Client: Which surface of this HAD family hydrolase from Chloroflexota does my nanobody cover?

Target: MNSEHLKELKGILFDMDGVLLDSFFAWLGLVNQTASNFGYNPIPESVFRQAYGQSTQEDVQVFFPGQKVETIDAFYENHFFDHKEGIEIFKDTKEVFTKLESLNYQIAVVTNTANNLAKGILSYAELYPKILIGGDDVVNGKPEPDMLFLACERLSLTPSEVLMIGDSKFDKKAAEKAGIYFIGINGINSEKTINSLNELMALI

Starting nanobody: QVQLQESGGGLVQPGGSLRLSCAASGTEDMSDYMGWYRQAPGKERELVASIIGDDYPSYAESVEGRFTISRDNVKNTLYLQMNSLKPEDTAMYYCRDKEDGSWGQGTQVTVSS

The two are predicted to dock like this:
Amino acid sequence: MNSEHLKELKGILFDMDGVLLDSFFAWLGLVNQTASNFGYNPIPESVFRQAYGQSTQEDVQVFFPGQKVETIDAFYENHFFDHKEGIEIFKDTKEVFTKLESLNYQIAVVTNTANNLAKGILSYAELYPKILIGGDDVVNGKPEPDMLFLACERLSLTPSEVLMIGDSKFDKKAAEKAGIYFIGINGINSEKTINSLNELMALI
Amino acid sequence: QVQLQESGGGLVQPGGSLRLSCAASGTEDMSDYMGWYRQAPGKERELVASIIGDDYPSYAESVEGRFTISRDNVKNTLYLQMNSLKPEDTAMYYCRDKEDGSWGQGTQVTVSS
Repeated sequence: MNSEHLKELKGILFDMDGVLLDSFFAWLGLVNQTASNFGYNPIPESVFRQAYGQSTQEDVQVFFPGQKVETIDAFYENHFFDHKEGIEIFKDTKEVFTKLESLNYQIAVVTNTANNLAKGILSYAELYPKILIGGDDVVNGKPEPDMLFLACERLSLTPSEVLMIGDSKFDKKAAEKAGIYFIGINGINSEKTINSLNELMALI
Repeated sequence: QVQLQESGGGLVQPGGSLRLSCAASGTEDMSDYMGWYRQAPGKERELVASIIGDDYPSYAESVEGRFTISRDNVKNTLYLQMNSLKPEDTAMYYCRDKEDGSWGQGTQVTVSS
């Protein structure tokens, strides 16, 4: 990431969970409510921390074997906001989105969360990105690059013209496979990191 | 960067057993979230078993009760014990670090009479 590439940057891809808002405890509550409702074992925090950010299909494979993905997606959508006290909306998220739009950056949100639920979570955070790619919009979610390529297509941008902001190894690997520059947030080990979205504005 | 090397595949008759190993290197400790996948000719790669930490395994329905995933954190090695093998278990088997998405090279398992 040199100054020549920075001048070519036209779009920013954001992960949702852990990047635009902190939803870890909301998800932990929801997956345990789901486990209880469908008769599965409780999911310890330390176990879920390793799975946080994966798709519903992966949750079914690991936590709810035998269930249909659409059944679990529906339960998630119907019950996520039972756990809203576990959501922390970062103070600077809306301001940074507004600033980026005023500078004519194109923004997409790319998340392993299913599209309909992700839309609801973003609306709760007062965020309305024009491009949202959810886990059910692609065959393979992160760490595969599929949704990053789809985001680029929808933005009419090449991978070299976009930047990915993520908080997980899933995000980092997806960006590497897509040939997209990656900035890590909130402690993810990467070549370039930030501690808040406001710090992004100083880099671009 | 984690490097993964599978071993233990081979040719076995129906009803037989194999134990696959996956040695992790390039890291001090193997990741807590690991999995075994398989890919039969002409099919997509599918999850067979996963493990989080030492004690949270999960299995695809097609292998439940026949396969056992385990890990040895001292040897930095992931295992898949495969019992009561069937011809439909024939595939290339891959180890995966599910924290960073790294794949091993694969080891062939062939179940044939």

Consultant: It covers the target's helical residues from Val47 to Phe63 and reaches across to Glu144 and Lys169. Numbering is sequential along each chain, without an antibody scheme. All structures and binding outcomes here are computed predictions, not measurements.

Client: Binder Ser58 rests on target Val62, and Lys98 grazes target Glu58 and Phe170. Is the nanobody a worse binder after Ser58Thr and Lys98Arg?

Consultant: No, predicted binding is about the same, so the starting design stays. Thr58 adds a hydrogen bond to target Val62's backbone and Arg98 one to target Gln61, without evident benefit.

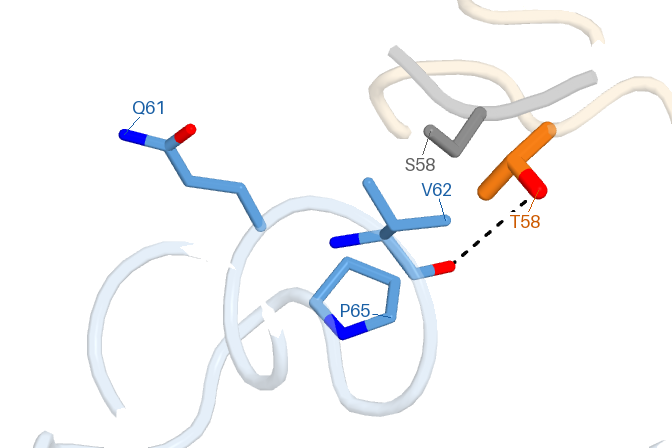
Ser58Thr near target Gln61, Val62 and Pro65, with the old side chain gray, the new orange and target residues blue. Throughout, dashed lines are the polar contacts of just the one model drawn; the text counts only contacts that most of the models share.

Client: Tyr33 contacts target Gln50, Ala51 and Val62 and hydrogen-bonds to Gln54. Tyr56 lies against target Val47 and Phe63; Ser102 brushes Lys173. With only Tyr33Ile, Tyr56Gln and Ser102Met, would binding remain the same?

Consultant: No, it is predicted to fall sharply, with no reliable binding pose. Losing two aromatic rings may strip away too much packing.

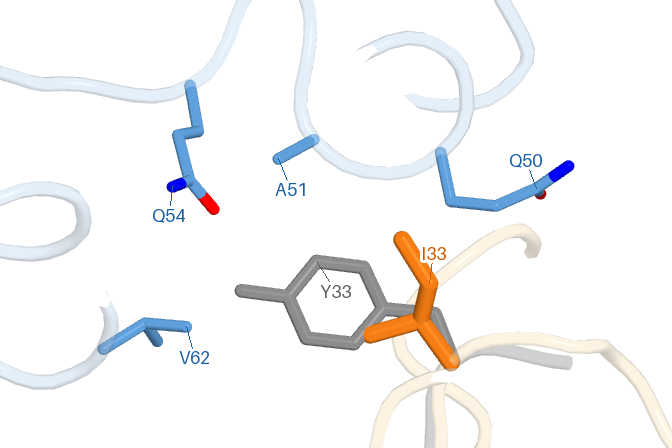
Tyr33Ile overlaid on the earlier pose, near target Gln50, Ala51, Gln54 and Val62.

Client: Ser50 skims target Val62, and Asp100 skims target Lys169 and Lys173. Does binding get worse or better with Ser50Glu and Asp100Asn?

Consultant: Much worse, most likely; no convincing complex emerges. Glu50 may bring charge too near target Glu58, while Asn100 gives up charge that suits the lysines.

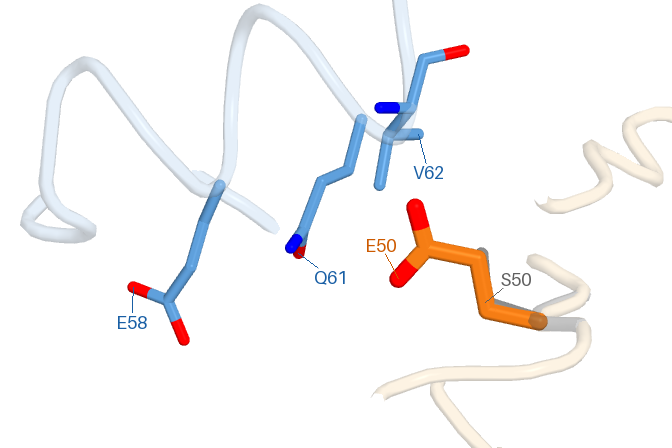
Ser50Glu overlaid on the earlier pose, near target Glu58, Gln61 and Val62.

Client: Tyr56 covers target Val47 and Phe63, while Gly101 lightly meets Pro143 and Lys177. Would Tyr56Asn with Gly101Lys improve our hit?

Consultant: No, a large predicted setback, with the pose uncertain. Asparagine probably covers that hydrophobic patch poorly, and the target's lysines may repel another.

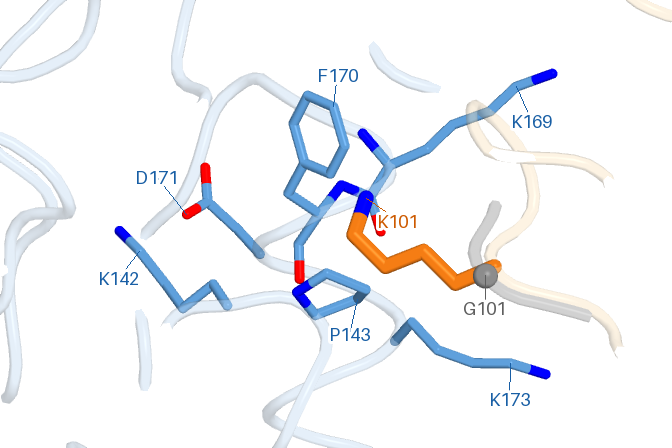
Gly101Lys overlaid on the earlier pose, near target Pro143, Lys169 and Lys173.

Client: Ile52 contacts target Val47 and Gln50, Glu99 forms a salt bridge with Lys169, and Asp100 grazes Lys169 and Lys173. Should I expect Ile52Asn, Glu99Asn and Asp100Gln to leave binding intact?

Consultant: Expect a change, much for the worse, with no dependable pose. Lost hydrophobic contact and lost negative charges could both contribute.

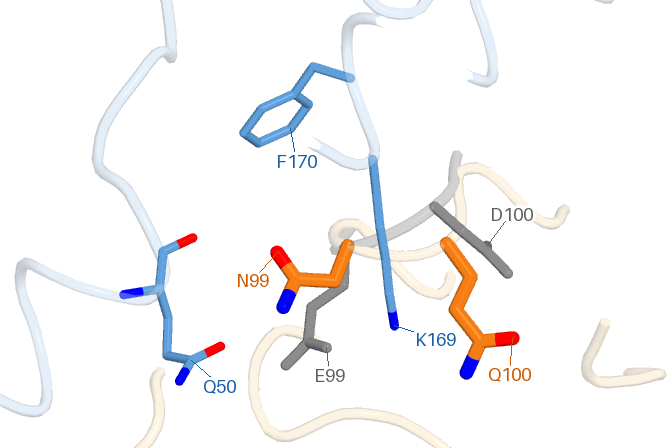
Glu99Asn and Asp100Gln overlaid on the earlier pose, near target Lys169 and Phe170.

Client: Asp32 touches target Gln50, Tyr56 touches Val47 and Phe63, and Glu99 pairs with Lys169. Asp32Glu, Tyr56Phe and Glu99Val: good idea or bad?

Consultant: Good idea: predicted affinity rises, making this the best design so far. Glu32 keeps target Gln50, Phe56 adds Pro44, and Val99 trades the salt bridge for packing against Lys169. Better nonpolar contact may explain it, though no mutation is isolated.

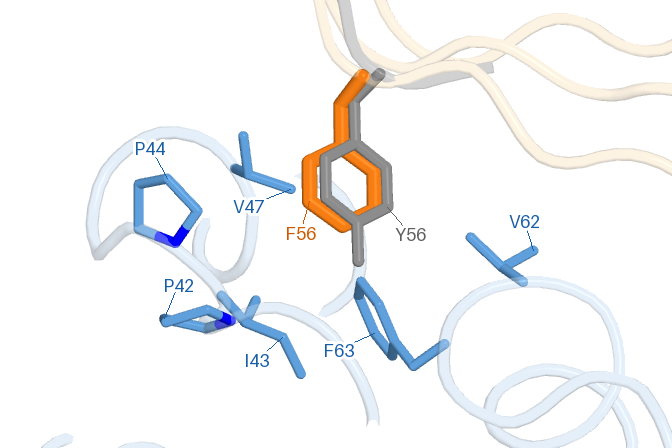
Tyr56Phe near target Pro44, Val47 and Phe63.

Client: Now Tyr33 contacts target Ala51, Gln54 and Val62, Arg96 pairs with Glu144, and Val99 leans on Lys169. Is it a worse binder after Tyr33Val, Arg96Gln and Val99Phe?

Consultant: Yes, far worse in the prediction, which cannot place it confidently. Gln96 cannot form the salt bridge, and Val33 may be too short.

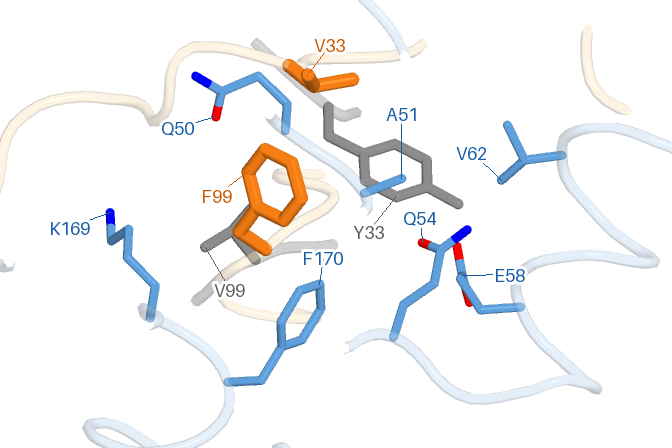
Val99Phe and Tyr33Val near target Gln54, Val62, Lys169 and Phe170.

Client: Tyr33 has those same partners, and Gly101 borders target Pro143, Glu144 and Lys177. With Tyr33Ser and Gly101Asp alone, would binding hold?

Consultant: No, modelled binding drops steeply and the pose becomes unreliable. Serine may leave a gap, or aspartate may repel target Glu144.

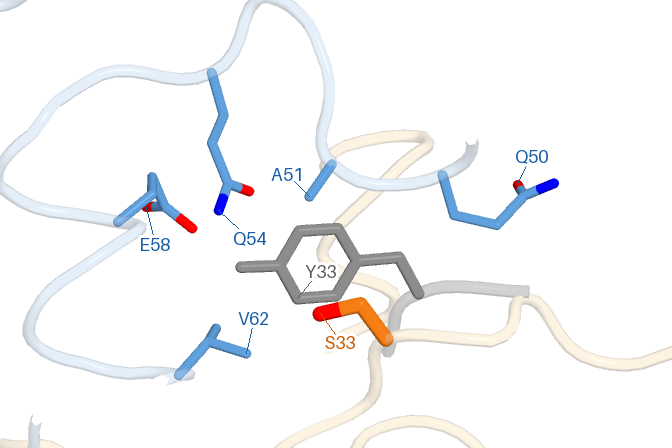
Tyr33Ser near target Ala51, Gln54 and Val62.

Client: Ile52 sits against target Val47, Gln50 and Phe63, and Arg96 pairs with Glu144. Worse or better with Ile52Leu and Arg96Phe?

Consultant: Most likely far worse, without a credible pose. Phenylalanine removes the charge pairing, and leucine's different branching may fit poorly.

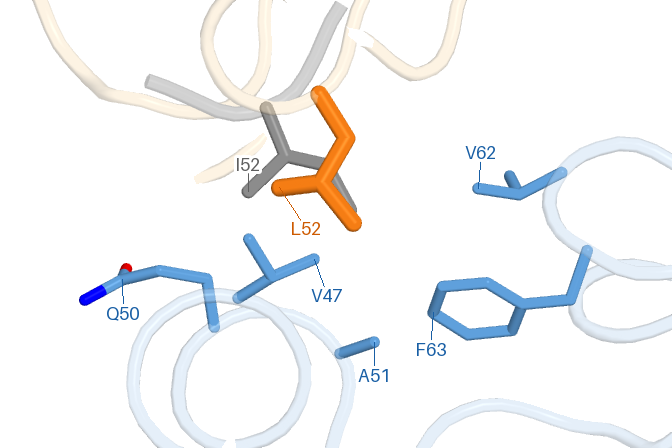
Ile52Leu near target Val47, Gln50 and Phe63.

Client: Glu32 meets target Gln50, and Tyr33 meets Ala51, Gln54 and Val62. Would swapping in Glu32Asp and Tyr33Asn be an improvement?

Consultant: No, a major predicted setback, leaving the placement unresolved. The starting design accommodates Asp32, so I suspect the small, polar Asn33 more.

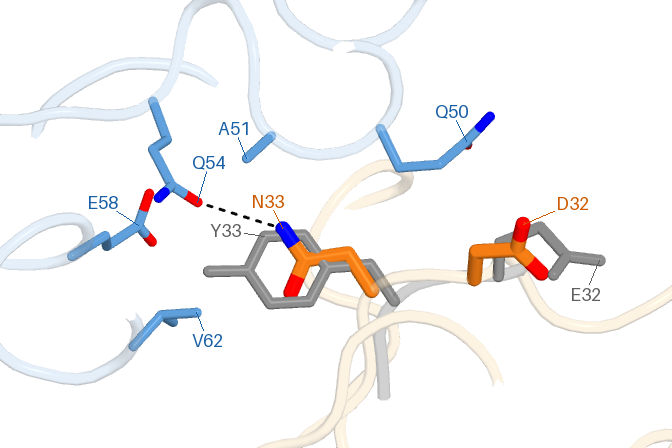
Tyr33Asn and Glu32Asp near target Gln50, Ala51 and Gln54.

Client: Tyr33 hydrogen-bonds to target Gln54 beside Ala51 and Val62, while Lys98 brushes Gln61, Pro143 and Phe170. Should Tyr33Leu with Lys98Arg leave binding intact or change it?

Consultant: Change it for the better, as predicted; this becomes the best design so far. Leu33 packs against target Gln50 and Phe170, and Arg98 takes over bonding to Gln54. Binder Ile52 gains target Val62, and Asp100 engages Lys173 and Lys177. The two mutations may be dividing tyrosine's packing and polar roles.

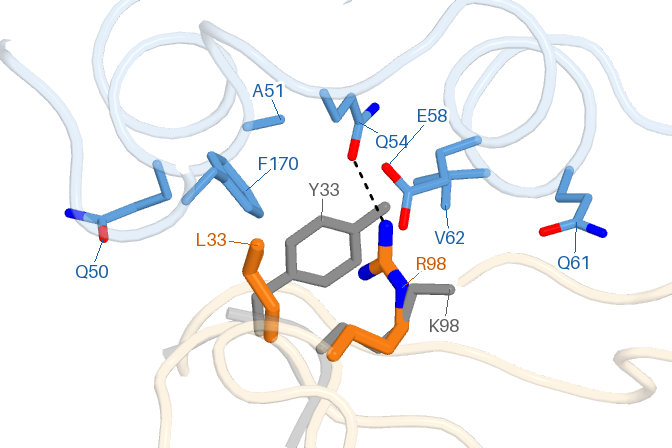
Tyr33Leu and Lys98Arg near target Gln50, Gln54 and Phe170.

Client: Ser58 hydrogen-bonds to target Val62's backbone, Asp100 holds Lys173 and Lys177, and Gly101 skirts Pro143, Glu144 and Lys177. Ser58Phe, Asp100Trp and Gly101His: good or bad idea?

Consultant: Bad idea; predicted binding plunges, and no pose is trustworthy. Three rings may crowd the interface while sacrificing a hydroxyl and a charge.

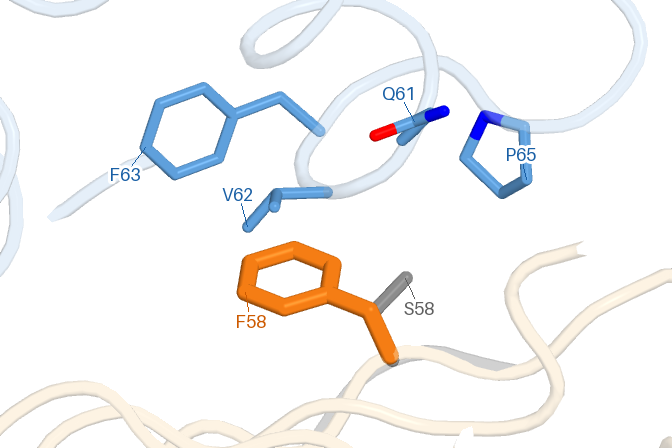
Ser58Phe overlaid on the earlier pose, near target Val62, Phe63 and Pro65.

Client: Ile52 contacts target Val47, Gln50, Val62 and Phe63, and Arg98 bonds to Gln54. Is it a worse binder after Ile52Leu and Arg98Lys?

Consultant: Yes, much worse by prediction, with no settled pose. Isoleucine's shape may matter, or lysine may not sustain the bond to target Gln54.

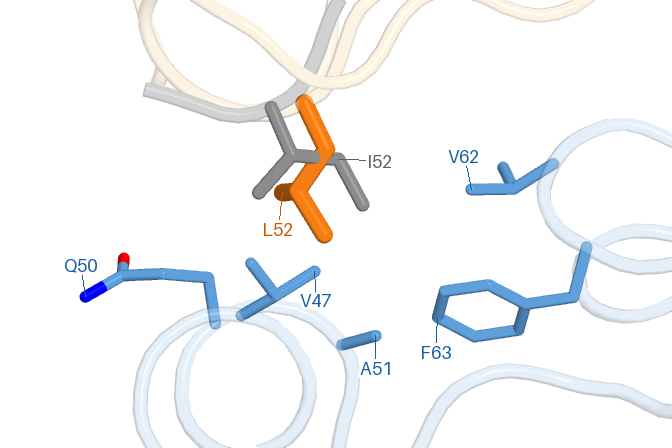
Ile52Leu near target Val47, Gln50, Val62 and Phe63.

Client: Phe56 covers target Pro44, Val47 and Phe63, and Asp100 holds Lys173 and Lys177. If Phe56Ala and Asp100Tyr were the only differences, would binding stay the same?

Consultant: No, computed binding decreases greatly, and the pose is doubtful. Alanine probably leaves the hydrophobic patch uncovered, and tyrosine lacks aspartate's charge.

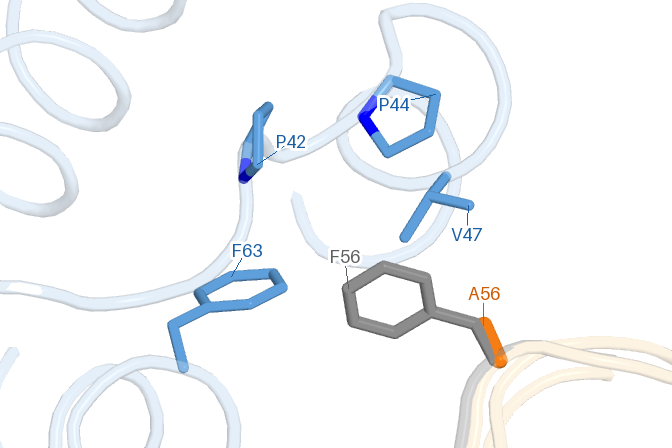
Phe56Ala overlaid on the earlier pose, near target Pro44, Val47 and Phe63.

Client: Pro57 has no steady target contact, while Ser58 touches target Val62 and bonds to its backbone. Worse or better with Pro57Ile and Ser58Thr?

Consultant: Much better, most likely, giving a new best design so far. Thr58 keeps those contacts and adds target Pro65. Binder Arg96 leaves target Glu144, both it and Arg98 form salt bridges with target Glu58, and Ile52 loses Val62. Ile57 makes no steady contact, but replacing proline may let the loop resettle. Ser58Thr appears in the earlier neutral mutant too, so context probably matters.

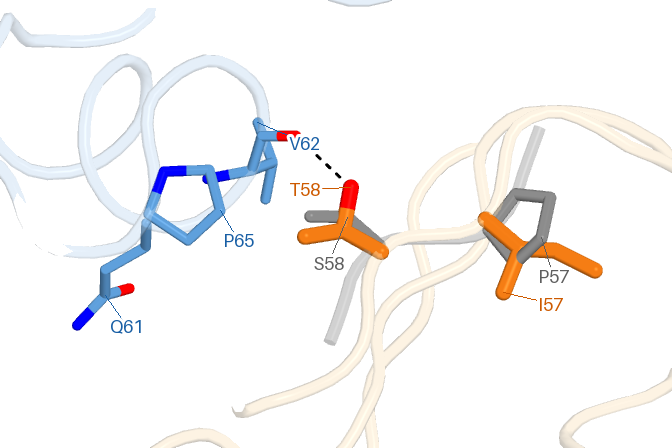
Ser58Thr and Pro57Ile near target Gln61, Val62 and Pro65.

Client: Glu32 touches target Gln50, Thr58 holds Val62 and Pro65, and Val99 touches Lys169. Would Glu32Asp, Thr58Asn and Val99Leu improve our hit?

Consultant: No, a large predicted setback. Asp32 keeps target Gln50 and Leu99 adds Phe170. Asn58 retains the backbone bond but loses its packing, and binder Asp100 loses a salt bridge to target Lys173. Those losses may outweigh the gains here and elsewhere.

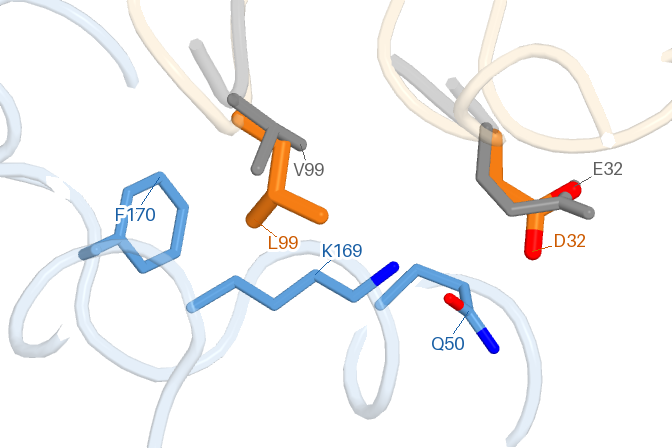
Val99Leu and Glu32Asp near target Gln50, Lys169 and Phe170.

Client: Which design is best overall?

Consultant: The one carrying Asp32Glu, Tyr33Leu, Tyr56Phe, Pro57Ile, Ser58Thr, Lys98Arg and Glu99Val. It is predicted to bind far better than the start, with a confidently modelled interface.

Final nanobody: QVQLQESGGGLVQPGGSLRLSCAASGTEDMSELMGWYRQAPGKERELVASIIGDDFITYAESVEGRFTISRDNVKNTLYLQMNSLKPEDTAMYYCRDRVDGSWGQGTQVTVSS

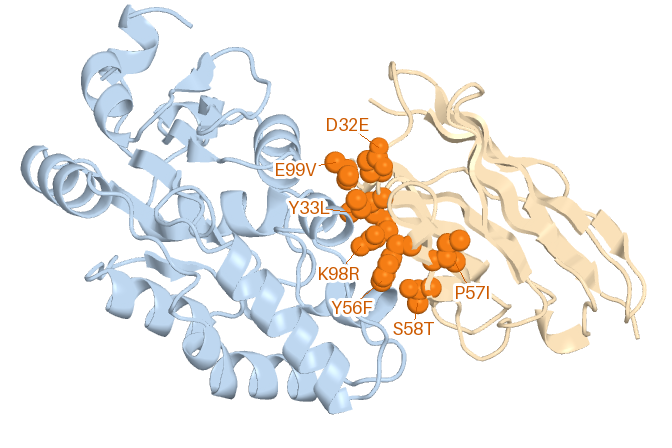
The final complex, with the target pale blue, the binder pale orange and side chains differing from the start as orange spheres.

Client: What does this target want from a binder?

Consultant: The predictions favor hydrophobic cover from binder Ile52 and Phe56 over target Val47 and Phe63, with Leu33 against Gln50 and Phe170 and Val99 against Lys169. They favor binder Thr58, alongside Ile57, for both bonding and packing at target Val62. They also favor complementary charges: binder Arg96 and Arg98 facing target Glu58, and Asp100 facing Lys173.

They disfavor mutants with small or polar replacements at binder positions 33 and 56, leucine or asparagine at 52, uncharged residues at 96 or 100, or anything replacing Gly101. Because mutations always come in groups, these individual preferences remain inferences.